A binder for this site on the head-tail adaptor protein from Acidobacteriota must cover a surface where long, positively charged arginines alternate with exposed backbone and small nonpolar patches. The binder here is an antibody Fv. Every structure and binding outcome is a model prediction, and experiments might show otherwise.

Target sequence: MSEAKRKEREAEAEETRTIAGRRFRRQGGGAWVDTAYQPAQATVNVRRGSEQFRALVADTPELRSIANAFSGEVIVVWQGRAYRIR

Starting Fv: VH: QVQLQQSGAEVMKPGASVKISCKGTGYTFTDHYMEWVKQRPGHGLERIGEIDAEYGIINYNEKFRGKATFTADKSSKTAYMQLSSLTSEDSAVYYCARGDSDHWAMDYWGQGTSVTVSS VL: DVLMTQTPLSLPVSLGDQASISCRSSQSLLDDDGNSYLEWYLQKPGQSPKLLIYKVSNRASGVPDRFSGSGSGTDFTLKISRVEAEDLGVYYCFQDMHDPDTFGGGTKLEIK

Folding the sequences together gives this model.
Amino acid sequence: MSEAKRKEREAEAEETRTIAGRRFRRQGGGAWVDTAYQPAQATVNVRRGSEQFRALVADTPELRSIANAFSGEVIVVWQGRAYRIR
Amino acid sequence: QVQLQQSGAEVMKPGASVKISCKGTGYTFTDHYMEWVKQRPGHGLERIGEIDAEYGIINYNEKFRGKATFTADKSSKTAYMQLSSLTSEDSAVYYCARGDSDHWAMDYWGQGTSVTVSS
Amino acid sequence: DVLMTQTPLSLPVSLGDQASISCRSSQSLLDDDGNSYLEWYLQKPGQSPKLLIYKVSNRASGVPDRFSGSGSGTDFTLKISRVEAEDLGVYYCFQDMHDPDTFGGGTKLEIK
């Protein structure tokens, strides 16, 4: 593997943001994924503007901040649950 | 051009497990969720859940948690669903379907895989 | 779970007739931006389902303009202006607003 190719992979893996105490990594498809997310951990799917979304964020200002910080799909792990906010 | 090719029909005994494959071609496999849908005669359609092959992101309909298990292989562009502890209630046609990247509607469907659980 | 109720269960028609199929959801499918997440699928005899309509009224690629969808919130309608033989089969509505995503029970469009 060339030095240039290795550095490209490292840069892609290091595009990250921290919002409300959670660290997120941007993936090749444009989604932001909580670094605590474990592959194959099942998500609860929640659409922005839904009743389920409003209920979720009503008690959890951190999740509201996370959902507002990203315009697209975000996967967040919160209190042991994985949420796919879309 | 988009094609979803499923594995062939299965006849199984109660208590066994079965693994159904769905190979997606003609599009970037890792850019879309693969959806799984069950159809029993006379019972319409039920969404089982979905998997994203790039990151292993999975959603299950809670009704199927523990019954269905999803995996995917990026290199072969193939998604899999395993059904465990088969009963007669699992006799159905199972479809895979591609989730559209912009609207997440199921825009392309596989041909279906018939699973028959016989006593 | 959101219950999706379709009426009628069976809709006999003559070719060339207008057909109208209703779908009602037990919870609103409306988001804050005014979109409703309601889809329509057709399963022709012996075939896999095929996407017809997404977000209430948007026809999927290749779907003829004789198909139109309308509605908002909880009440939705699929109309076929002139039924052709290739339109026969079972129509399903589907909501993609609430987890779990759920199908309606289906409406069979068949020859009178």
């Amino acid at each position: 593997m060339s030095e240039a190719k290795r550095k490209e992979r490292e840069a892609e893996a290091e595009e990250t943001r921290t919002i409300a105490g959670r660290r997120f990594r941007r993936q090749g498809g444009g989604a932001w994924v909580d670094t605590a997310y474990q592959p194959a951990q099942a998500t609860v799917n929640v659409r922005r503007g839904s009743e389920q979304f409003r209920a979720l964020v009503a008690d959890t200002p951190e999740l509201r901040s996370i959902a507002n910080a990203f315009s697209g799909e975000v996967i967040v792990v919160w209190q042991g649950r994985a949420y796919r906010i879309r | 051009q988009v094609q979803l090719q499923q594995s062939g029909a299965e006849v199984m005994k109660p208590g066994a497990s079965v693994k159904i494959s769905c190979k997606g071609t003609g599009y970037t496999f890792t850019d879309h969720y693969m959806e799984w849908v069950k159809q029993r005669p006379g019972h319409g359609l039920e969404r089982i859940g979905e998997i994203d092959a790039e990151y292993g992101i999975i959603n299950y309909n809670e009704k199927f948690r523990g019954k269905a298990t999803f995996t995917a292989d990026k290199s072969s562009k193939t998604a899999y669903m395993q059904l465990s502890s088969l009963t007669s209630e699992d006799s159905a046609v199972y479809y895979c379907a591609r989730g559209d990247s912009d609207h997440w509607a199921m825009d392309y469907w596989g041909q279906g895989t018939s699973v028959t659980v016989s006593s | 779970d959101v219950l999706m109720t379709q009426t009628p269960l069976s809709l006999p028609v003559s070719l060339g007739d207008q057909a109208s199929i209703s779908c009602r959801s037990s919870q609103s499918l409306l988001d804050d931006d005014g979109n409703s997440y309601l889809e329509w699928y057709l399963q022709k005899p012996g075939q896999s389902p095929k996407l017809l309509i997404y977000k209430v009224s948007n026809r999927a690629s290749g779907v003829p303009d004789r198909f139109s969808g309308s509605g908002s919130g909880t009440d939705f309608t699929l109309k076929i202006s002139r039924v052709e033989a290739e339109d026969l089969g079972v129509y399903y509505c589907f909501q993609d607003m609430h987890d779990p995503d759920t199908f309606g029970g289906g409406t069979k469009l068949e020859i009178k």

Heavy- and light-chain residues carry the prefixes H: and L: and are numbered sequentially along each chain. Unprefixed residues belong to the target. Each mutant is compared with the parent sequence, the best design up to that point.

Once H:G56→E is made in CDR-H2, the binder is predicted to grip the target more tightly. Glutamate preserves the glycine's backbone hydrogen bonds to Y37 and A40 and adds packing against P39, which may contribute to the gain. This mutant becomes the parent sequence.

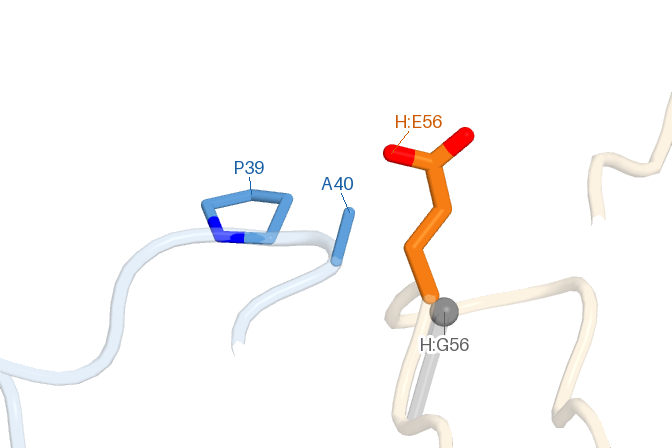
H:G56→E beside P39 and A40, with the old side chain in gray, the new one in orange and target residues in blue. Each close-up shows one of several predicted models, with close polar atoms joined by dashes; the text follows the consensus of the predictions, so the two can differ.

The L:Y37→W mutant, in CDR-L1, is computed to bind much like the parent sequence. Either ring lies against R47, while L:D31 loses touch with G49 in the mutant. The larger ring brings no net benefit, and tyrosine stays.

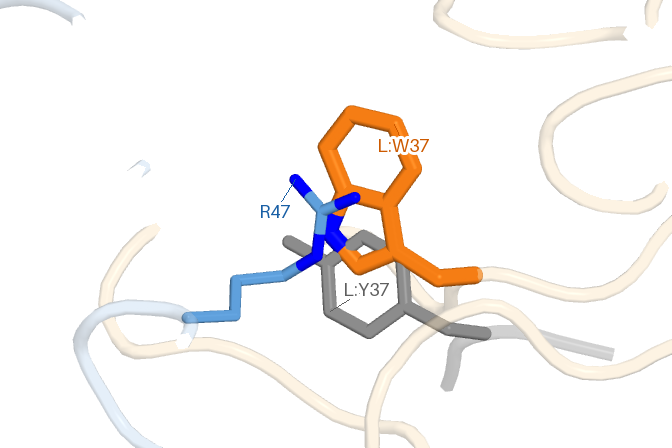
L:Y37→W beside R47.

Our calculations indicate that H:D31→E, in CDR-H1, is neutral toward complex formation. Aspartate has no steady contact here, whereas the longer glutamate reaches G28 and G29, and H:D52 gains a hydrogen bond to Q27. These additions apparently count for little, and the replacement is dropped.

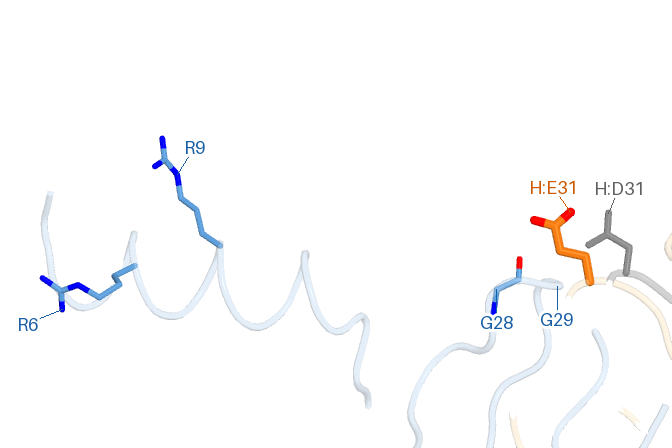
H:D31→E with R6, R9, G28 and G29.

The mutant combining H:Y33→K in CDR-H1 with L:Y37→H is expected to show weaker binding. H:Y33 packs against and hydrogen-bonds to both E73 and R84. Lysine forms a salt bridge with E73 but brings a like charge close to R84. Histidine keeps the packing on R47 and adds a hydrogen bond, while several contacts elsewhere disappear, including that of H:W104 with R86. Repulsion is a plausible cause, but the two effects cannot be separated, and neither replacement is kept.

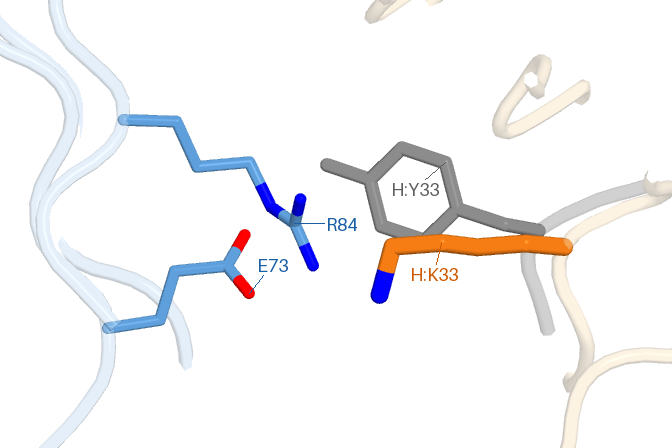
H:Y33→K with E73 and R84.

The predicted effect of H:Y33→N on affinity is severely detrimental. The model no longer places the binder with confidence, so new contacts cannot be described. Asparagine is probably too short to stand in for a ring that spans E73 and R84, and tyrosine is retained.

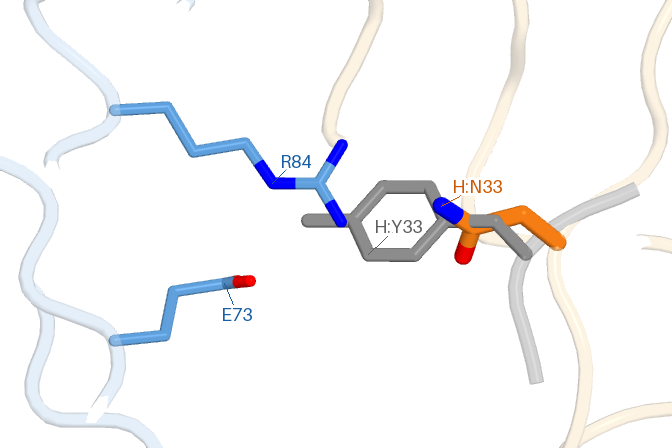
H:Y33→N with E73 and R84.

With L:Y37→D, the modelled binder holds the target more loosely, and the mutant is discarded. Aspartate still touches R47 and even adds a salt bridge. Since tryptophan is tolerated here, a broad aromatic face may suit this arginine better than an opposite charge does.

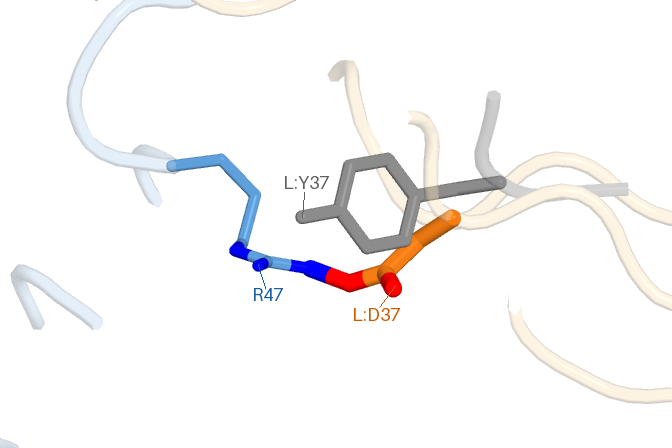
L:Y37→D beside R47.

The H:I58→T mutant, in CDR-H2, is predicted to be a weaker binder and is set aside. The backbone hydrogen bonds to T43 persist, but isoleucine's packing on A40 gives way to a hydrogen bond with that residue's backbone. Although H:E56 now packs on A40, the result suggests that position H:58 prefers a nonpolar side chain.

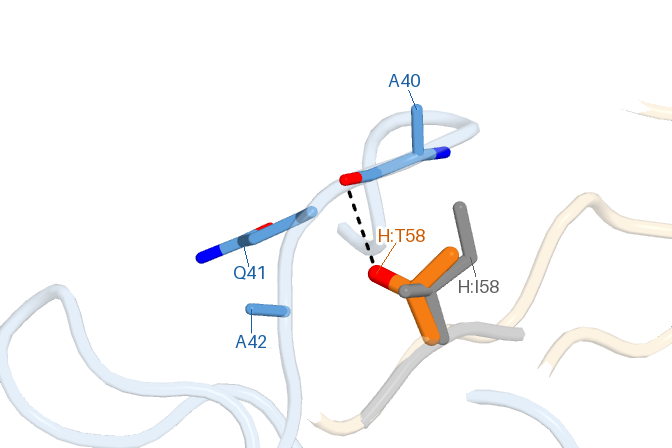
H:I58→T with A40, Q41 and A42.

By calculation, H:D31→Q neither favors nor disfavors complex formation. Unlike the parent's aspartate, glutamine hydrogen-bonds to the backbone of G28 and packs on G29. Touching this glycine loop again seems to bring no reward, so aspartate remains.

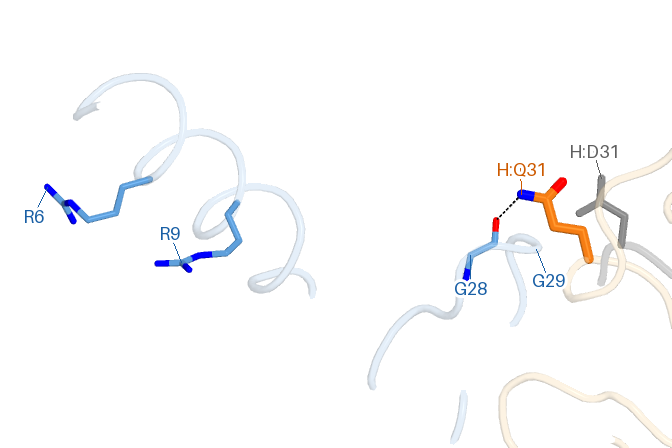
H:D31→Q with R6, R9, G28 and G29.

The H:I58→V mutant is expected to show stronger binding. Valine keeps the T43 backbone bonds and packs on A42 as well as A40, and H:D52 gains a hydrogen bond to Q27. Valine is close to threonine in shape, so their contrast points to nonpolar character, while its advantage over isoleucine may reflect a closer fit between the alanines. This mutant is the new parent sequence.

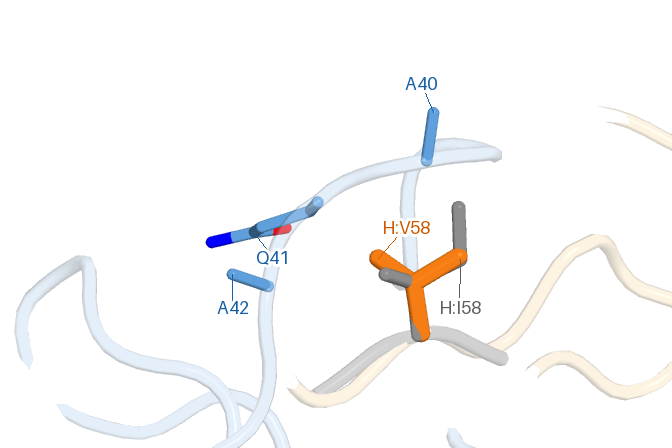
H:I58→V with A40, Q41 and A42.

No effect on affinity is expected from H:D31→N. In the current parent sequence, aspartate already rests on G29, and asparagine adds a hydrogen bond to its backbone. An exposed bond of this kind may merely replace one to water, and the replacement is not adopted.

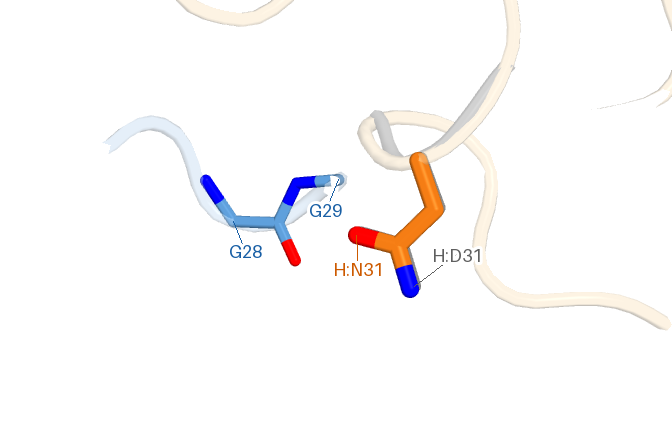
H:D31→N with G28 and G29.

Once H:E56→D is made, the predicted grip on the target loosens. Both acids pack on P39 and make the same backbone bonds to Y37 and A40, so the contacts do not explain the difference. Glutamate, longer by a methylene group, stays.

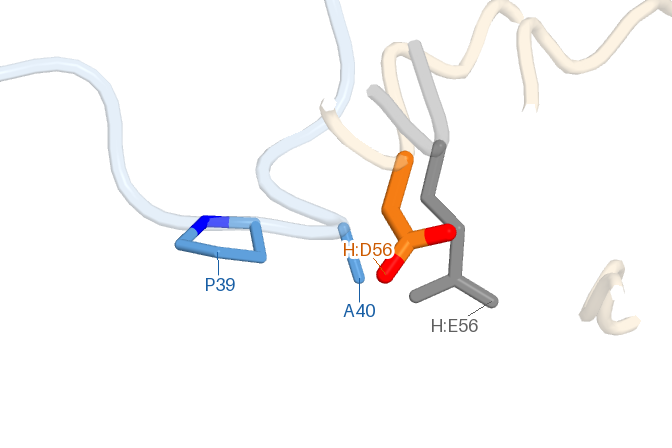
H:E56→D with P39 and A40.

The mutant carrying H:D52→Q in CDR-H2 and L:D101→Y in CDR-L3 is computed to be a far stronger binder. Glutamine keeps the aspartate's hydrogen bond to Q27. Tyrosine exchanges a salt bridge with R86 for a hydrogen bond to it and packing on both N45 and R86. Meanwhile, L:D96 loses its salt bridge with R86, H:V58 its packing on A42, and H:N59 its packing on N45. The gain cannot be assigned to either replacement alone, and both enter the parent sequence.

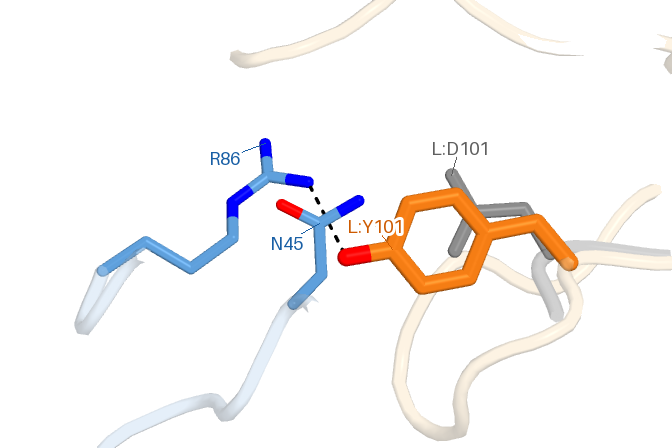
L:D101→Y with N45 and R86.

Our calculations find L:Y101→F neutral toward complex formation. Phenylalanine packs on N45 and R86 but lacks the hydroxyl that bonds to R86. The L:D96 salt bridge with R86 returns, H:N59 hydrogen-bonds to N45, and H:D31 pairs with R9. The hydroxyl thus appears dispensable or compensated, and the parent sequence is unchanged.

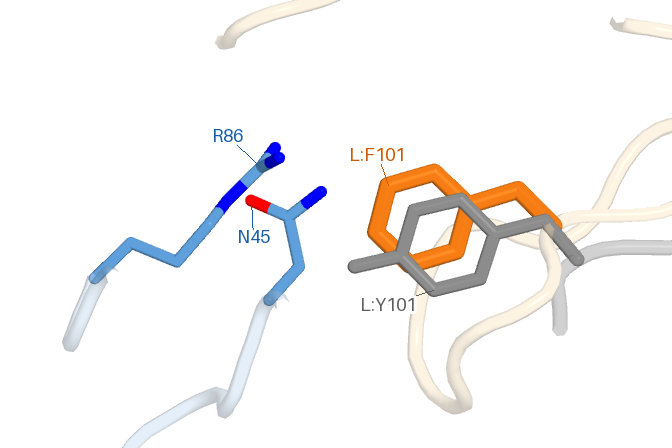
L:Y101→F with N45 and R86.

The L:D99→L mutant, in CDR-L3, is expected to bind far more weakly and is rejected. Leucine keeps the backbone bond to Q52 and packs on N45 and Q52, but cannot reproduce aspartate's hydrogen bond to the N45 backbone. Some heavy-chain packing is gained, while H:E54 loses Q27 and G28 and L:D31 loses G49. Covering a backbone polar group without supplying a partner is a likely cost.

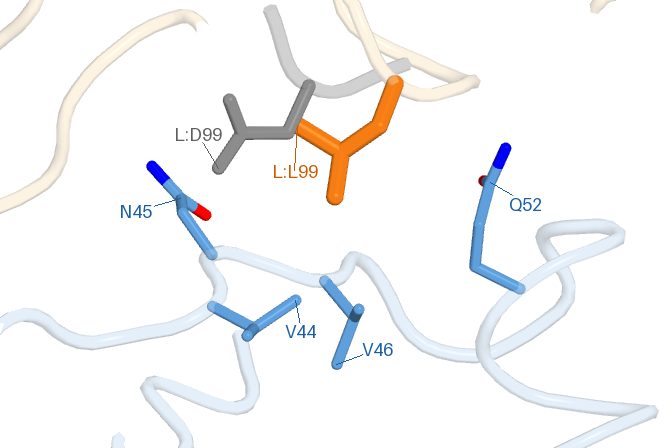
L:D99→L with V44, N45, V46 and Q52.

The modelled effect of L:Y101→L on affinity is negligible. Leucine only grazes N45 and R86, but the L:D96–R86 salt bridge and H:N59–N45 hydrogen bond again appear, and the H:T30 backbone bonds to Q27. Tyrosine stays, though a ring is apparently not required. The earlier gain may therefore owe something to H:Q52 or to the removal of aspartate from L:101.

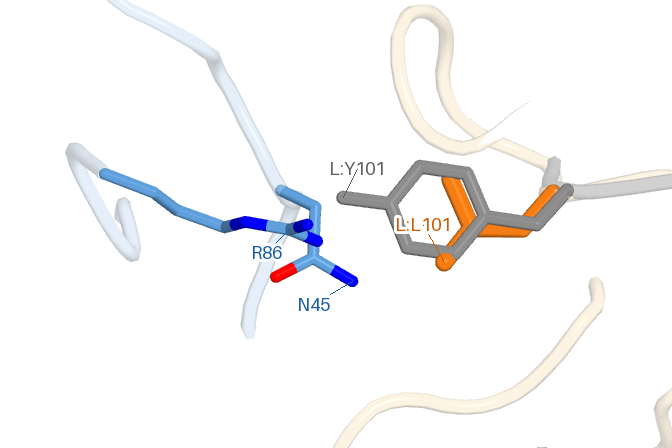
L:Y101→L with N45 and R86.

With H:W104→Y in CDR-H3 and L:D32→E in CDR-L1, the binder is predicted to hold the target about as tightly as the parent sequence does. Tryptophan's packing on R86 is lost, and tyrosine finds no steady contact. Glutamate retains the R54 salt bridge and G49 packing, but not the backbone bond to G49. The H:T30 backbone gains a bond to Q27. The changes may be minor or may offset each other, and neither is kept.

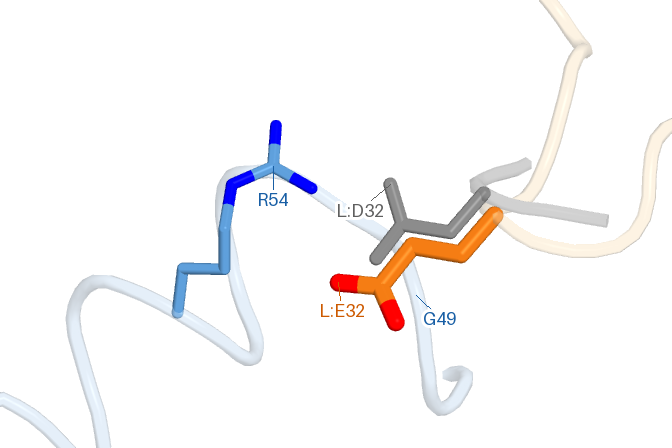
L:D32→E with G49 and R54.

The best design overall carries H:D52→Q, H:G56→E, H:I58→V and L:D101→Y. It is predicted to bind far better than the starting Fv, through a confidently modelled interface.

Final Fv: VH: QVQLQQSGAEVMKPGASVKISCKGTGYTFTDHYMEWVKQRPGHGLERIGEIQAEYEIVNYNEKFRGKATFTADKSSKTAYMQLSSLTSEDSAVYYCARGDSDHWAMDYWGQGTSVTVSS VL: DVLMTQTPLSLPVSLGDQASISCRSSQSLLDDDGNSYLEWYLQKPGQSPKLLIYKVSNRASGVPDRFSGSGSGTDFTLKISRVEAEDLGVYYCFQDMHDPYTFGGGTKLEIK

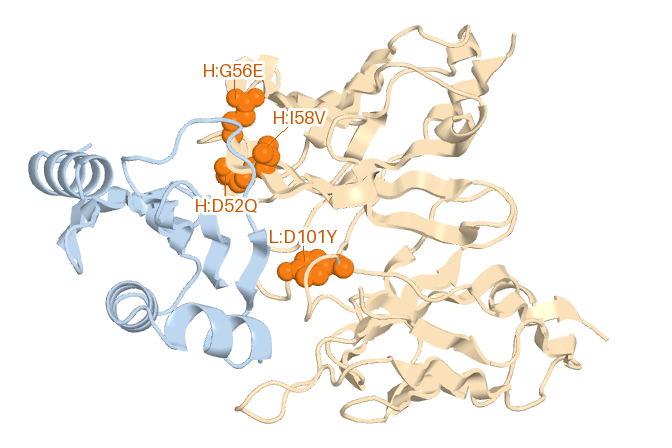
The final complex, with the target in pale blue, the binder in pale orange and side chains that differ from the start as orange spheres.

Against this target, the predictions favor tyrosine at H:33 across E73 and R84, aspartate at L:99 bonded to the N45 backbone, and an aromatic ring at L:37 against R47. Along CDR-H2, which bonds to the backbone around A40 and to T43, they favor glutamate at H:56 and a compact nonpolar valine at H:58. Glutamine at H:52 is favored jointly with an uncharged residue at L:101, where tyrosine, phenylalanine and leucine serve about equally. H:E50, L:D32 and L:D96 supply salt bridges to R84, R54 and R47, respectively, though the need for those charges is untested, and H:31 accepts every polar side chain tried.

The predictions argue against asparagine and probably lysine at H:33, leucine at L:99, threonine at H:58, and aspartate at H:56 or L:37. Despite the site's many arginines, an added salt bridge or hydrogen bond is no guarantee of better predicted binding.